User: Which surface of the target, a DUF7344 domain-containing protein from Natrinema, does this 84-residue minibinder cover?

Target: MTDWNGAGSEDSNLIDSSFIALSDPYRRSLCRYAMRTEATRVTHEELVDYVVERTPEPVAADADRRTVAIKLRHVHLPKLAEAGLIEYDHQSGVVRVDRATIADRLERTRATIADLQDV

Starting binder: MTRKEKVGLLKFLLSAIYKRESQSENGDLSDEQLAEKINEAAESLNKKAKKYSDKTLVGVVRFIIYPDLSEDEYEELAEKYVNN

Predicted structure:
Amino acid sequence: MTDWNGAGSEDSNLIDSSFIALSDPYRRSLCRYAMRTEATRVTHEELVDYVVERTPEPVAADADRRTVAIKLRHVHLPKLAEAGLIEYDHQSGVVRVDRATIADRLERTRATIADLQDV
Amino acid sequence: MTRKEKVGLLKFLLSAIYKRESQSENGDLSDEQLAEKINEAAESLNKKAKKYSDKTLVGVVRFIIYPDLSEDEYEELAEKYVNN
């Protein structure tokens, strides 16, 4: 198991979980939306619209709105929920967002990265 | 990209973190001590994140530090930095 240098078990999990959740451009765009919205509940369709508009070139092959919607529902939203960045009700298509939760995750991850040591 | 280019870009991105911390916790560090801290963090990231592609590693670190940048703006930033 690869552990982040200078990090405890919780900090190592934080870095790994954050990298997994944010490794995909769609998931980064979704987090950006969640941080900008004042709403605490958004629909799957609102998120599809945002992603299609804001993530054009690296995902041009997925520009088909139907394909994007399928990937968000079955891959991306579940991965963000597993990481604790959102809450996702697959049945209703409702996503609960809290911008402070995401901002706090990013701040904690930045702080942990800042303390890494080359040993 | 080359290892030198990747580490250089990581150091650039990480400097934003330490600028914030120098206003709170790292404010007593000399320029040399800060540069050493930045270099250590960048080298650690490069070593510990080998399982990620260069694009993924830089994209994630960029987003963590600059979440408001669009993916197009990030691509321009990375391209300019790598190419000088």

Expert: It covers a largely helical face, where target Phe19, Leu22, Leu106 and Ile113 offer nonpolar surface beside Arg28, Arg32 and Arg110, and it reaches the tail around Leu116. Every structure and binding outcome here is computed; none is measured.

User: The first round is p.Glu71Gln. Binder Glu71, in helix 4, forms a salt bridge with target Arg28. Gain, loss or neutral?

Expert: Neutral, as predicted. Gln71 rests against target Pro56 instead, so the salt bridge seems dispensable. The starting binder remains the working design.

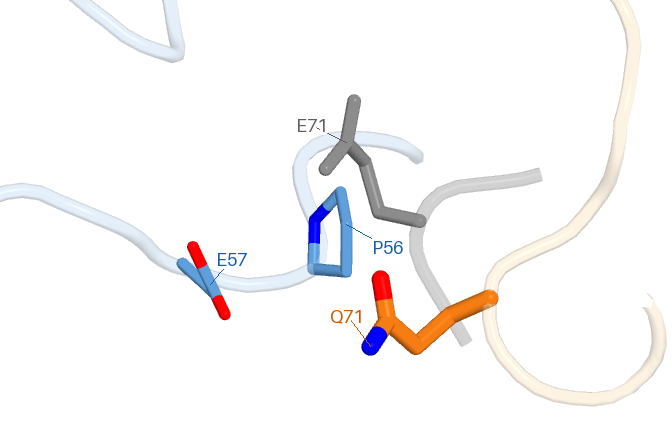
p.Glu71Gln near target Pro56 and Glu57, with the old side chain gray, the new one orange and target residues blue. Each close-up shows one of several predicted models, with close polar atoms joined by dashes; only those that persist from model to model count as bonds in the text.

User: Binder Pro67, in a loop, touches target Met35 and Leu106, and its backbone hydrogen-bonds to Arg32. Is p.Pro67Val stronger or weaker than the working design?

Expert: Much weaker in the prediction, with no reliable placement on the target. Proline's ring restricts the backbone and may hold this loop in shape, which valine cannot do as well.

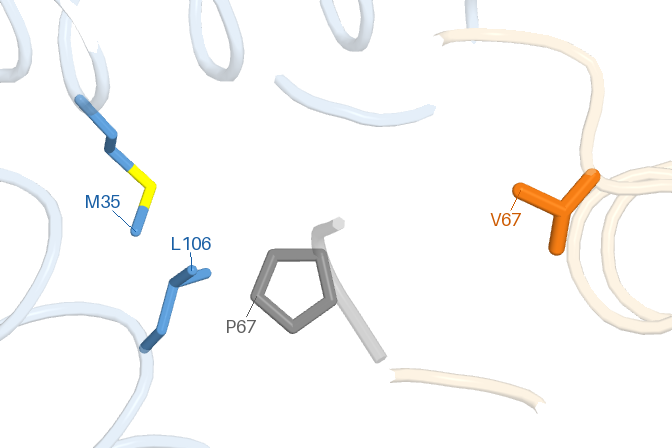
p.Pro67Val overlaid on the earlier pose, with target Met35 and Leu106.

User: Suppose p.Lys48Asn + p.Glu71Ile were introduced. Binder Lys48, in helix 2, hydrogen-bonds to target Asp3's backbone and touches Trp4 and Asn5, while binder Glu71 pairs with target Arg28. What happens?

Expert: Predicted binding weakens sharply, leaving no dependable pose. Asparagine lacks lysine's reach and charge, and isoleucine may suit a polar spot less than glutamine does, but their effects cannot be separated.

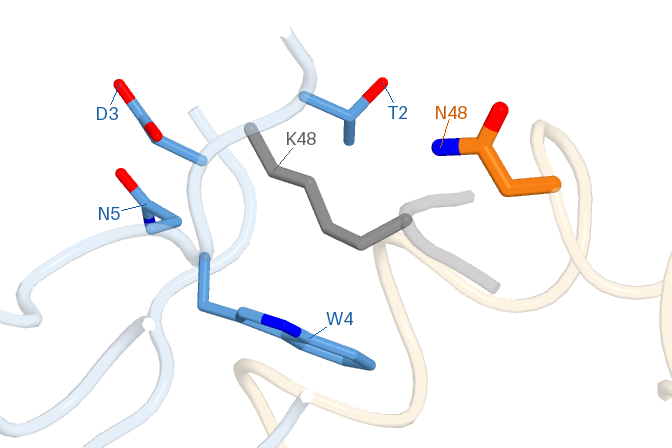
p.Lys48Asn overlaid on the earlier pose, with target Thr2, Asp3, Trp4 and Asn5.

User: Binder Leu14, in helix 1, grazes target Ile113, and binder Val60, in helix 3, sits on target Phe19 and Leu22. Does p.Leu14Tyr + p.Val60Arg make a better binder?

Expert: No, a far worse one is predicted, and its placement is uncertain. Arginine brings a long, charged chain to a nonpolar patch, though the bulkier tyrosine could also be responsible.

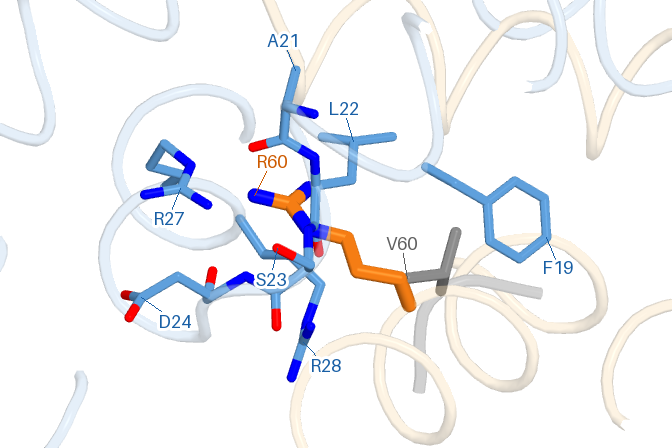
p.Val60Arg overlaid on the earlier pose, with target Phe19, Leu22, Ser23, Arg28 and neighbors.

User: Should I expect p.Leu45Ala + p.Val60Ala to boost binding? Binder Leu45, in helix 2, contacts target Trp4, Ile113 and Leu116, while binder Val60 meets target Phe19 and Leu22.

Expert: No, expect a steep decline, with no trustworthy pose. Both edits trim nonpolar side chains and probably leave gaps, although neither can be blamed individually.

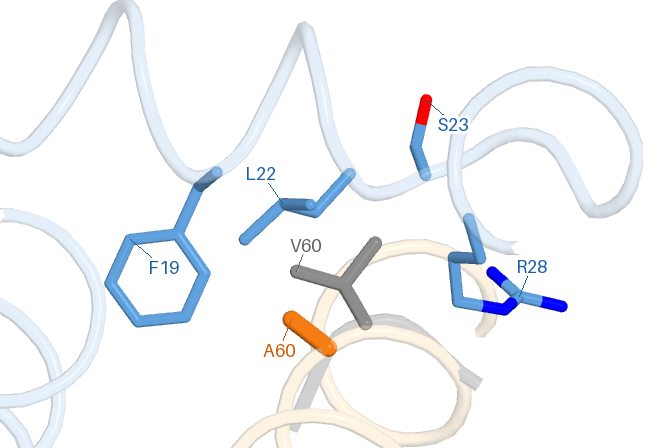
p.Val60Ala with target Phe19, Leu22, Ser23 and Arg28.

User: Binder Arg62, in helix 3, lies near the like charges of target Arg28 and Arg32. How would you label p.Arg62Val?

Expert: A large predicted loss, with no convincing bound arrangement. The contacts don't explain this, since removing a repulsion should help. Perhaps valine, which favors helices less, unsettles the binder's fold.

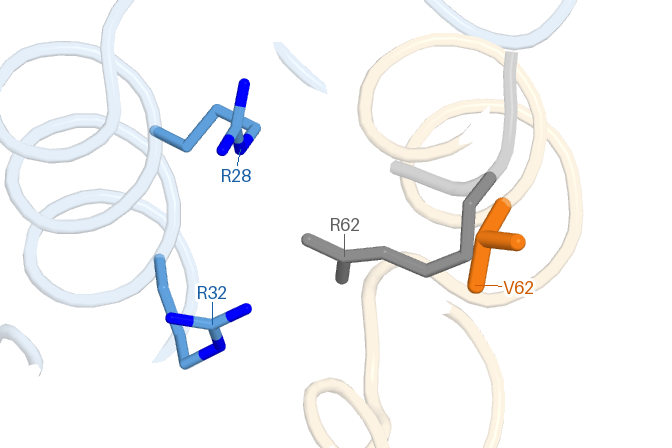
p.Arg62Val with target Arg28 and Arg32.

User: Binder Ile64, in helix 3, lies against target Thr109 and Arg110, and its backbone hydrogen-bonds to Arg110. Is p.Ile64Phe stronger or weaker?

Expert: Far weaker, as modelled, and no pose is credible. The space between the target's helices may be too tight for an aromatic ring.

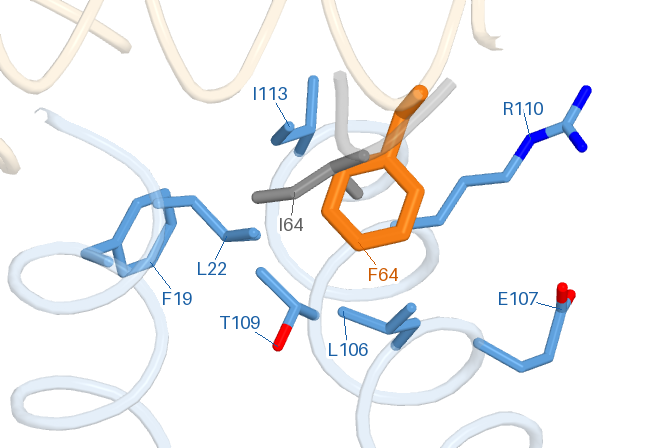
p.Ile64Phe with target Phe19, Leu22, Leu106, Thr109, Arg110, Ile113 and neighbors.

User: Binder Phe63, in helix 3, nestles among target Leu22, Arg28, Cys31, Arg32 and Leu106. In the following loop, binder Leu69's backbone hydrogen-bonds to target Arg32. What would p.Phe63Trp + p.Leu69Tyr do?

Expert: Predicted binding falls heavily, and the binder finds no clear seat. Tryptophan may overfill the pocket, or tyrosine may disturb the loop.

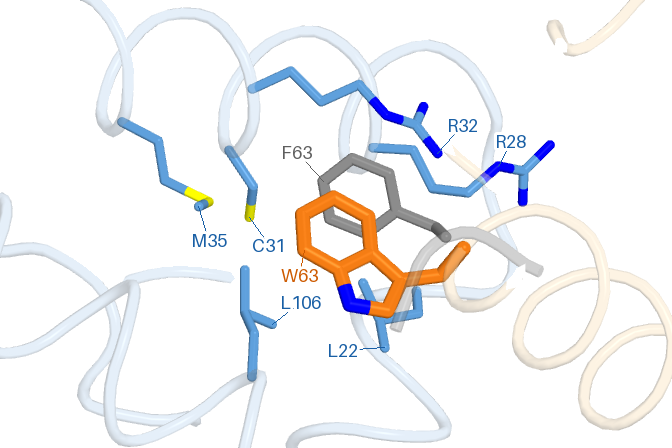
p.Phe63Trp with target Leu22, Arg28, Cys31, Arg32, Met35 and Leu106.

User: Does p.Leu45Val improve the binder? The binder's leucine reaches target Trp4, Ile113 and Leu116.

Expert: No, it is predicted to bind worse. Val45 keeps no consistent target contact, probably because it is too short. A new hydrogen bond from binder Asp68's backbone to target Arg36 apparently cannot compensate.

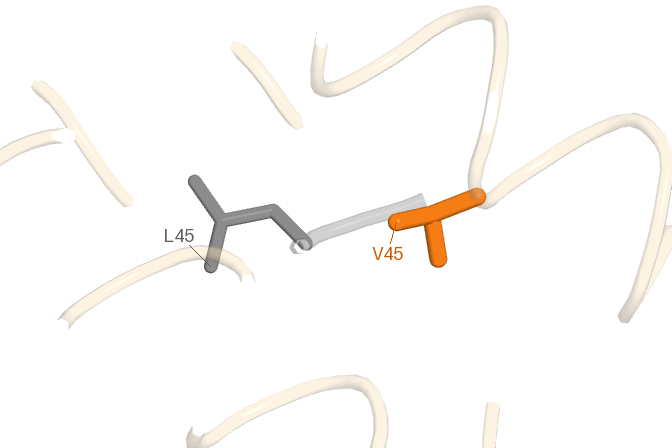
p.Leu45Val, with no target residue near enough to draw.

User: Binder Tyr74, in helix 4, has no lasting contact with the target. Should I expect a boost from p.Tyr74Phe?

Expert: Yes, a boost is predicted, and this becomes the working design. Phe74 also stays clear of the target. Elsewhere, binder Ala49 meets target Phe19 and binder Tyr52 meets target Ser23, while binder Ile17 leaves target Arg110. Removing the hydroxyl may adjust the binder's internal packing.

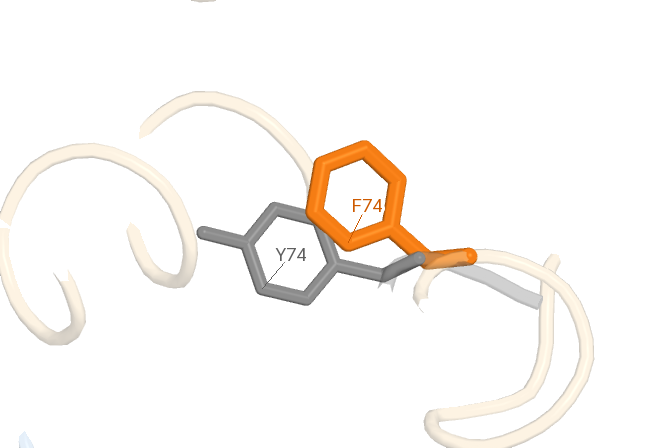
p.Tyr74Phe, with no target residue near enough to draw.

User: Binder Lys37, in helix 2, brushes target Ala114, and binder Leu45 now contacts target Phe19, Ile113 and Leu116. Is p.Lys37Ala + p.Leu45Arg a gain, a loss or neutral?

Expert: A large computed loss, without a reliable pose. A charge among those nonpolar residues is a plausible cause, though losing the lysine may contribute.

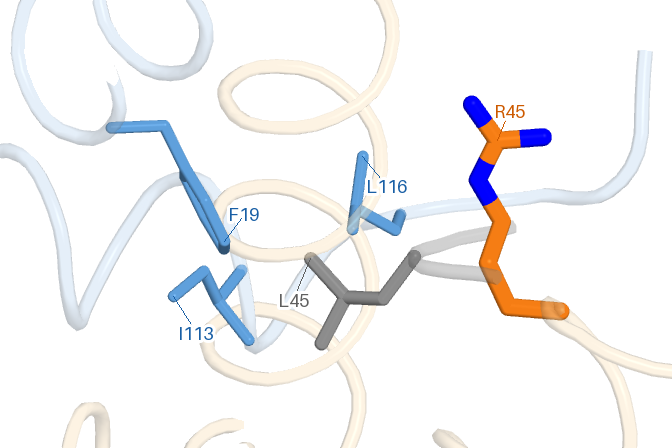
p.Leu45Arg overlaid on the earlier pose, with target Phe19, Ile113 and Leu116.

User: Binder Lys48 now hydrogen-bonds to target Ser12 and touches Ile15 and Leu116. Binder Val60 still rests on target Phe19 and Leu22. Is p.Lys48Tyr + p.Val60Ile stronger or weaker than the working design?

Expert: Weaker, by prediction. Tyr48 lies against target Ile15, Asp16 and Phe19, hydrogen-bonding to Asp16, and Ile60 adds target Ser23. Binder Ile64 shifts from target Ile113 toward Phe19 and Leu22, and binder Leu45 and Ala49 lose target Ile113 and Phe19, respectively. Either larger side chain may displace useful packing.

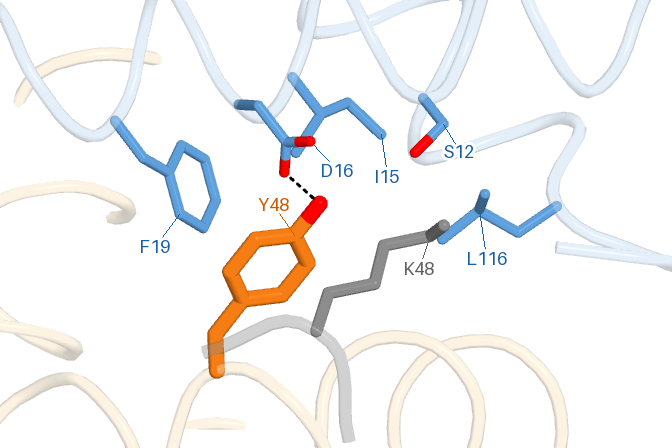
p.Lys48Tyr with target Ser12, Ile15, Asp16, Phe19 and Leu116.

User: Suppose p.Tyr18Met + p.Leu29Met were introduced. Binder Tyr18, in helix 1, touches target Ala114 and hydrogen-bonds to its backbone, while binder Leu29, in a loop, makes no regular target contact. What happens?

Expert: Predicted binding improves, and both edits join Phe74 in the working design. Met18 touches target Ala114 without the hydrogen bond, and Met29 stays off the interface. Binder Ile17, Arg20 and Glu21 settle against target Arg110, though binder Leu45 loses target Ile113. Helix 1 may sit more snugly, but neither edit alone can take the credit.

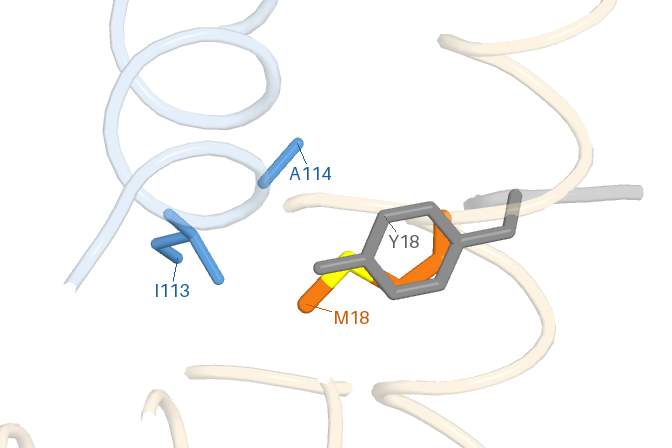
p.Tyr18Met with target Ile113 and Ala114.

User: Binder Ile64 now contacts target Thr109, Arg110 and Ile113, keeping its backbone hydrogen bond to Arg110. Does p.Ile64Trp make a better binder?

Expert: No, a much worse one in the prediction. The binder adopts a different pose, with Trp64 against target Leu106 and Arg110. As with phenylalanine, the site seems unable to accommodate a large ring.

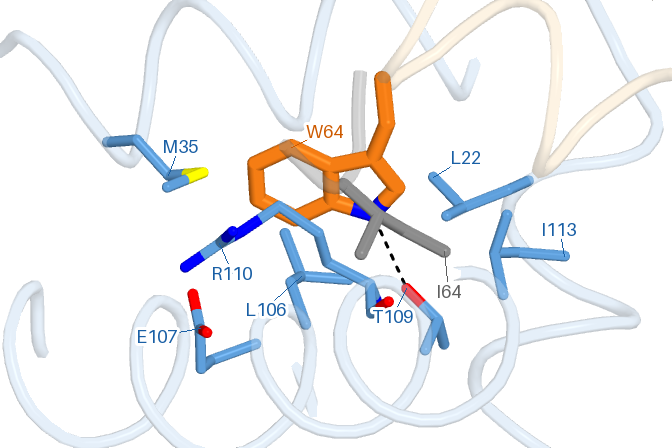
p.Ile64Trp with target Leu22, Met35, Leu106, Thr109, Arg110, Ile113 and neighbors.

User: Binder Lys37 now hydrogen-bonds to target Ala114's backbone and forms a salt bridge with Asp115. Binder Val60 covers target Phe19 and Leu22. Should I expect p.Lys37Arg + p.Val60Ile to help?

Expert: No, expect a decline. Arg37 keeps the hydrogen bond but loses the salt bridge. Ile60 again adds target Ser23, and binder Ile64 again gains target Phe19 and Leu22. That repetition casts suspicion on the isoleucine at 60, though it never appears as a single edit.

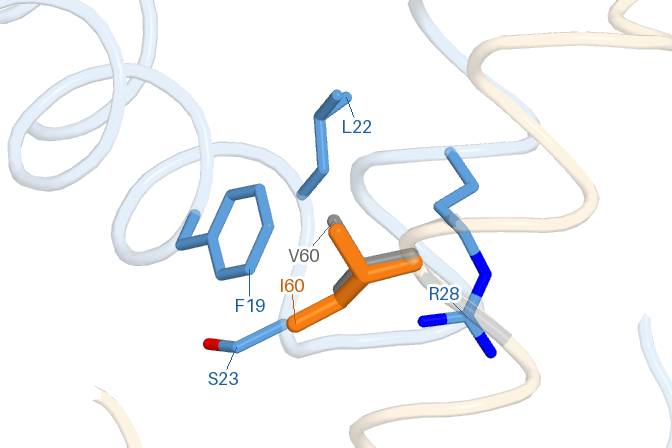
p.Val60Ile with target Phe19, Leu22, Ser23 and Arg28.

User: Binder Ser44, in helix 2, rests on target Leu116. Gain, loss or neutral for p.Ser44Arg?

Expert: A large predicted loss. Arg44 still touches target Leu116 and adds a hydrogen bond to its backbone, but binder Lys37 loses its links to target Ala114 and Asp115. The longer side chain may push the target's tail aside.

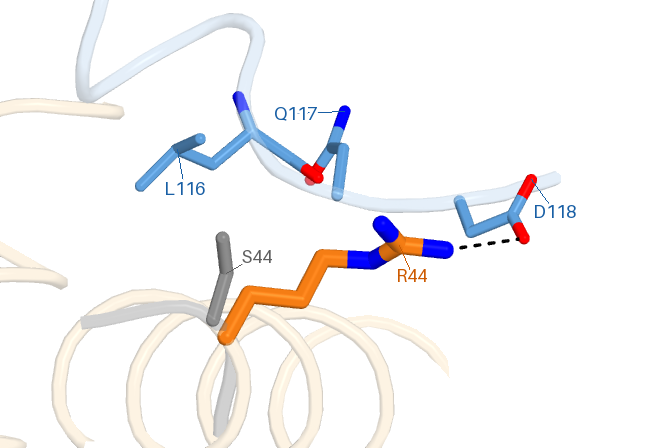
p.Ser44Arg with target Leu116, Gln117 and Asp118.

User: Binder Arg20, in helix 1, lies against target Arg110 despite their like charges. Is p.Arg20Gln stronger or weaker?

Expert: Much weaker, as computed. Gln20 holds no stable target contact, and binder Lys37 again loses target Ala114 and Asp115. Arginines can stack against each other, so the packing here may outweigh the repulsion.

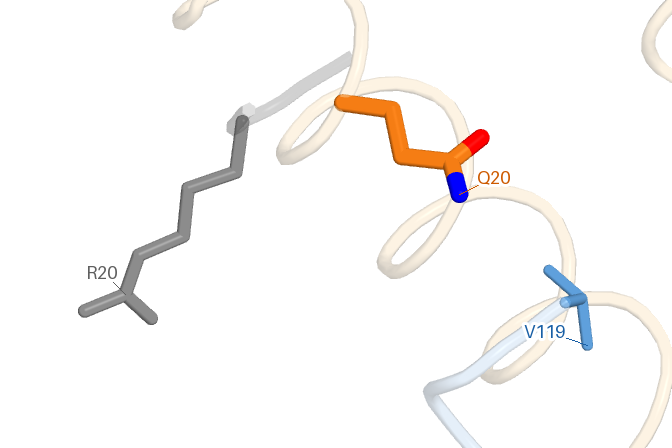
p.Arg20Gln with target Val119.

User: Which design comes out best, and what does this target want from a binder?

Expert: The best carries p.Tyr18Met + p.Leu29Met + p.Tyr74Phe. It is predicted to bind far better than the start, with a confidently modelled interface.

Its sequence is: MTRKEKVGLLKFLLSAIMKRESQSENGDMSDEQLAEKINEAAESLNKKAKKYSDKTLVGVVRFIIYPDLSEDEFEELAEKYVNN

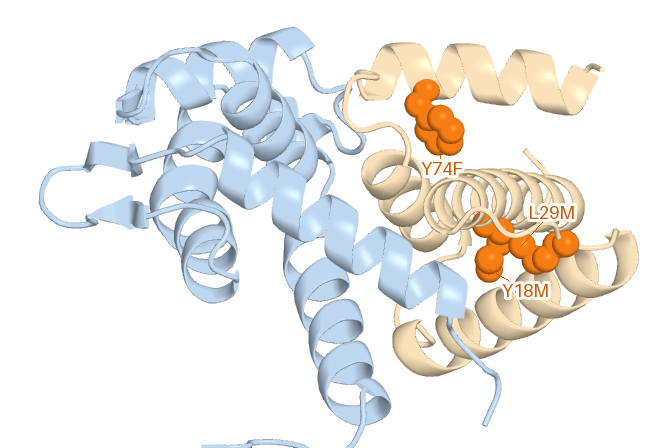
The final complex, with the target pale blue, the binder pale orange and side chains that differ from the start as orange spheres.

The predictions favor a closely fitted nonpolar center. Binder position 45 needs leucine's reach toward target Phe19 and Leu116, and binder position 64 prefers isoleucine to aromatic rings beside target Thr109, Arg110 and Ile113. Binder Val60, on target Phe19 and Leu22, and binder Phe63, in the neighboring pocket, also look worth keeping, though they change only in paired edits.

Around that center, they favor the binder's rigid Pro67, small Ser44, and arginines at 20 and 62. With less certainty, they favor binder Lys37 by target Asp115 and binder Lys48 by target Ser12. Binder position 71 tolerates glutamine, and the predicted gains come from nonpolar residues at the rim or off the interface: Phe74, and Met18 together with Met29.

The predictions argue against adding bulk or charge to the center, hollowing it out, or removing an arginine simply because it faces another.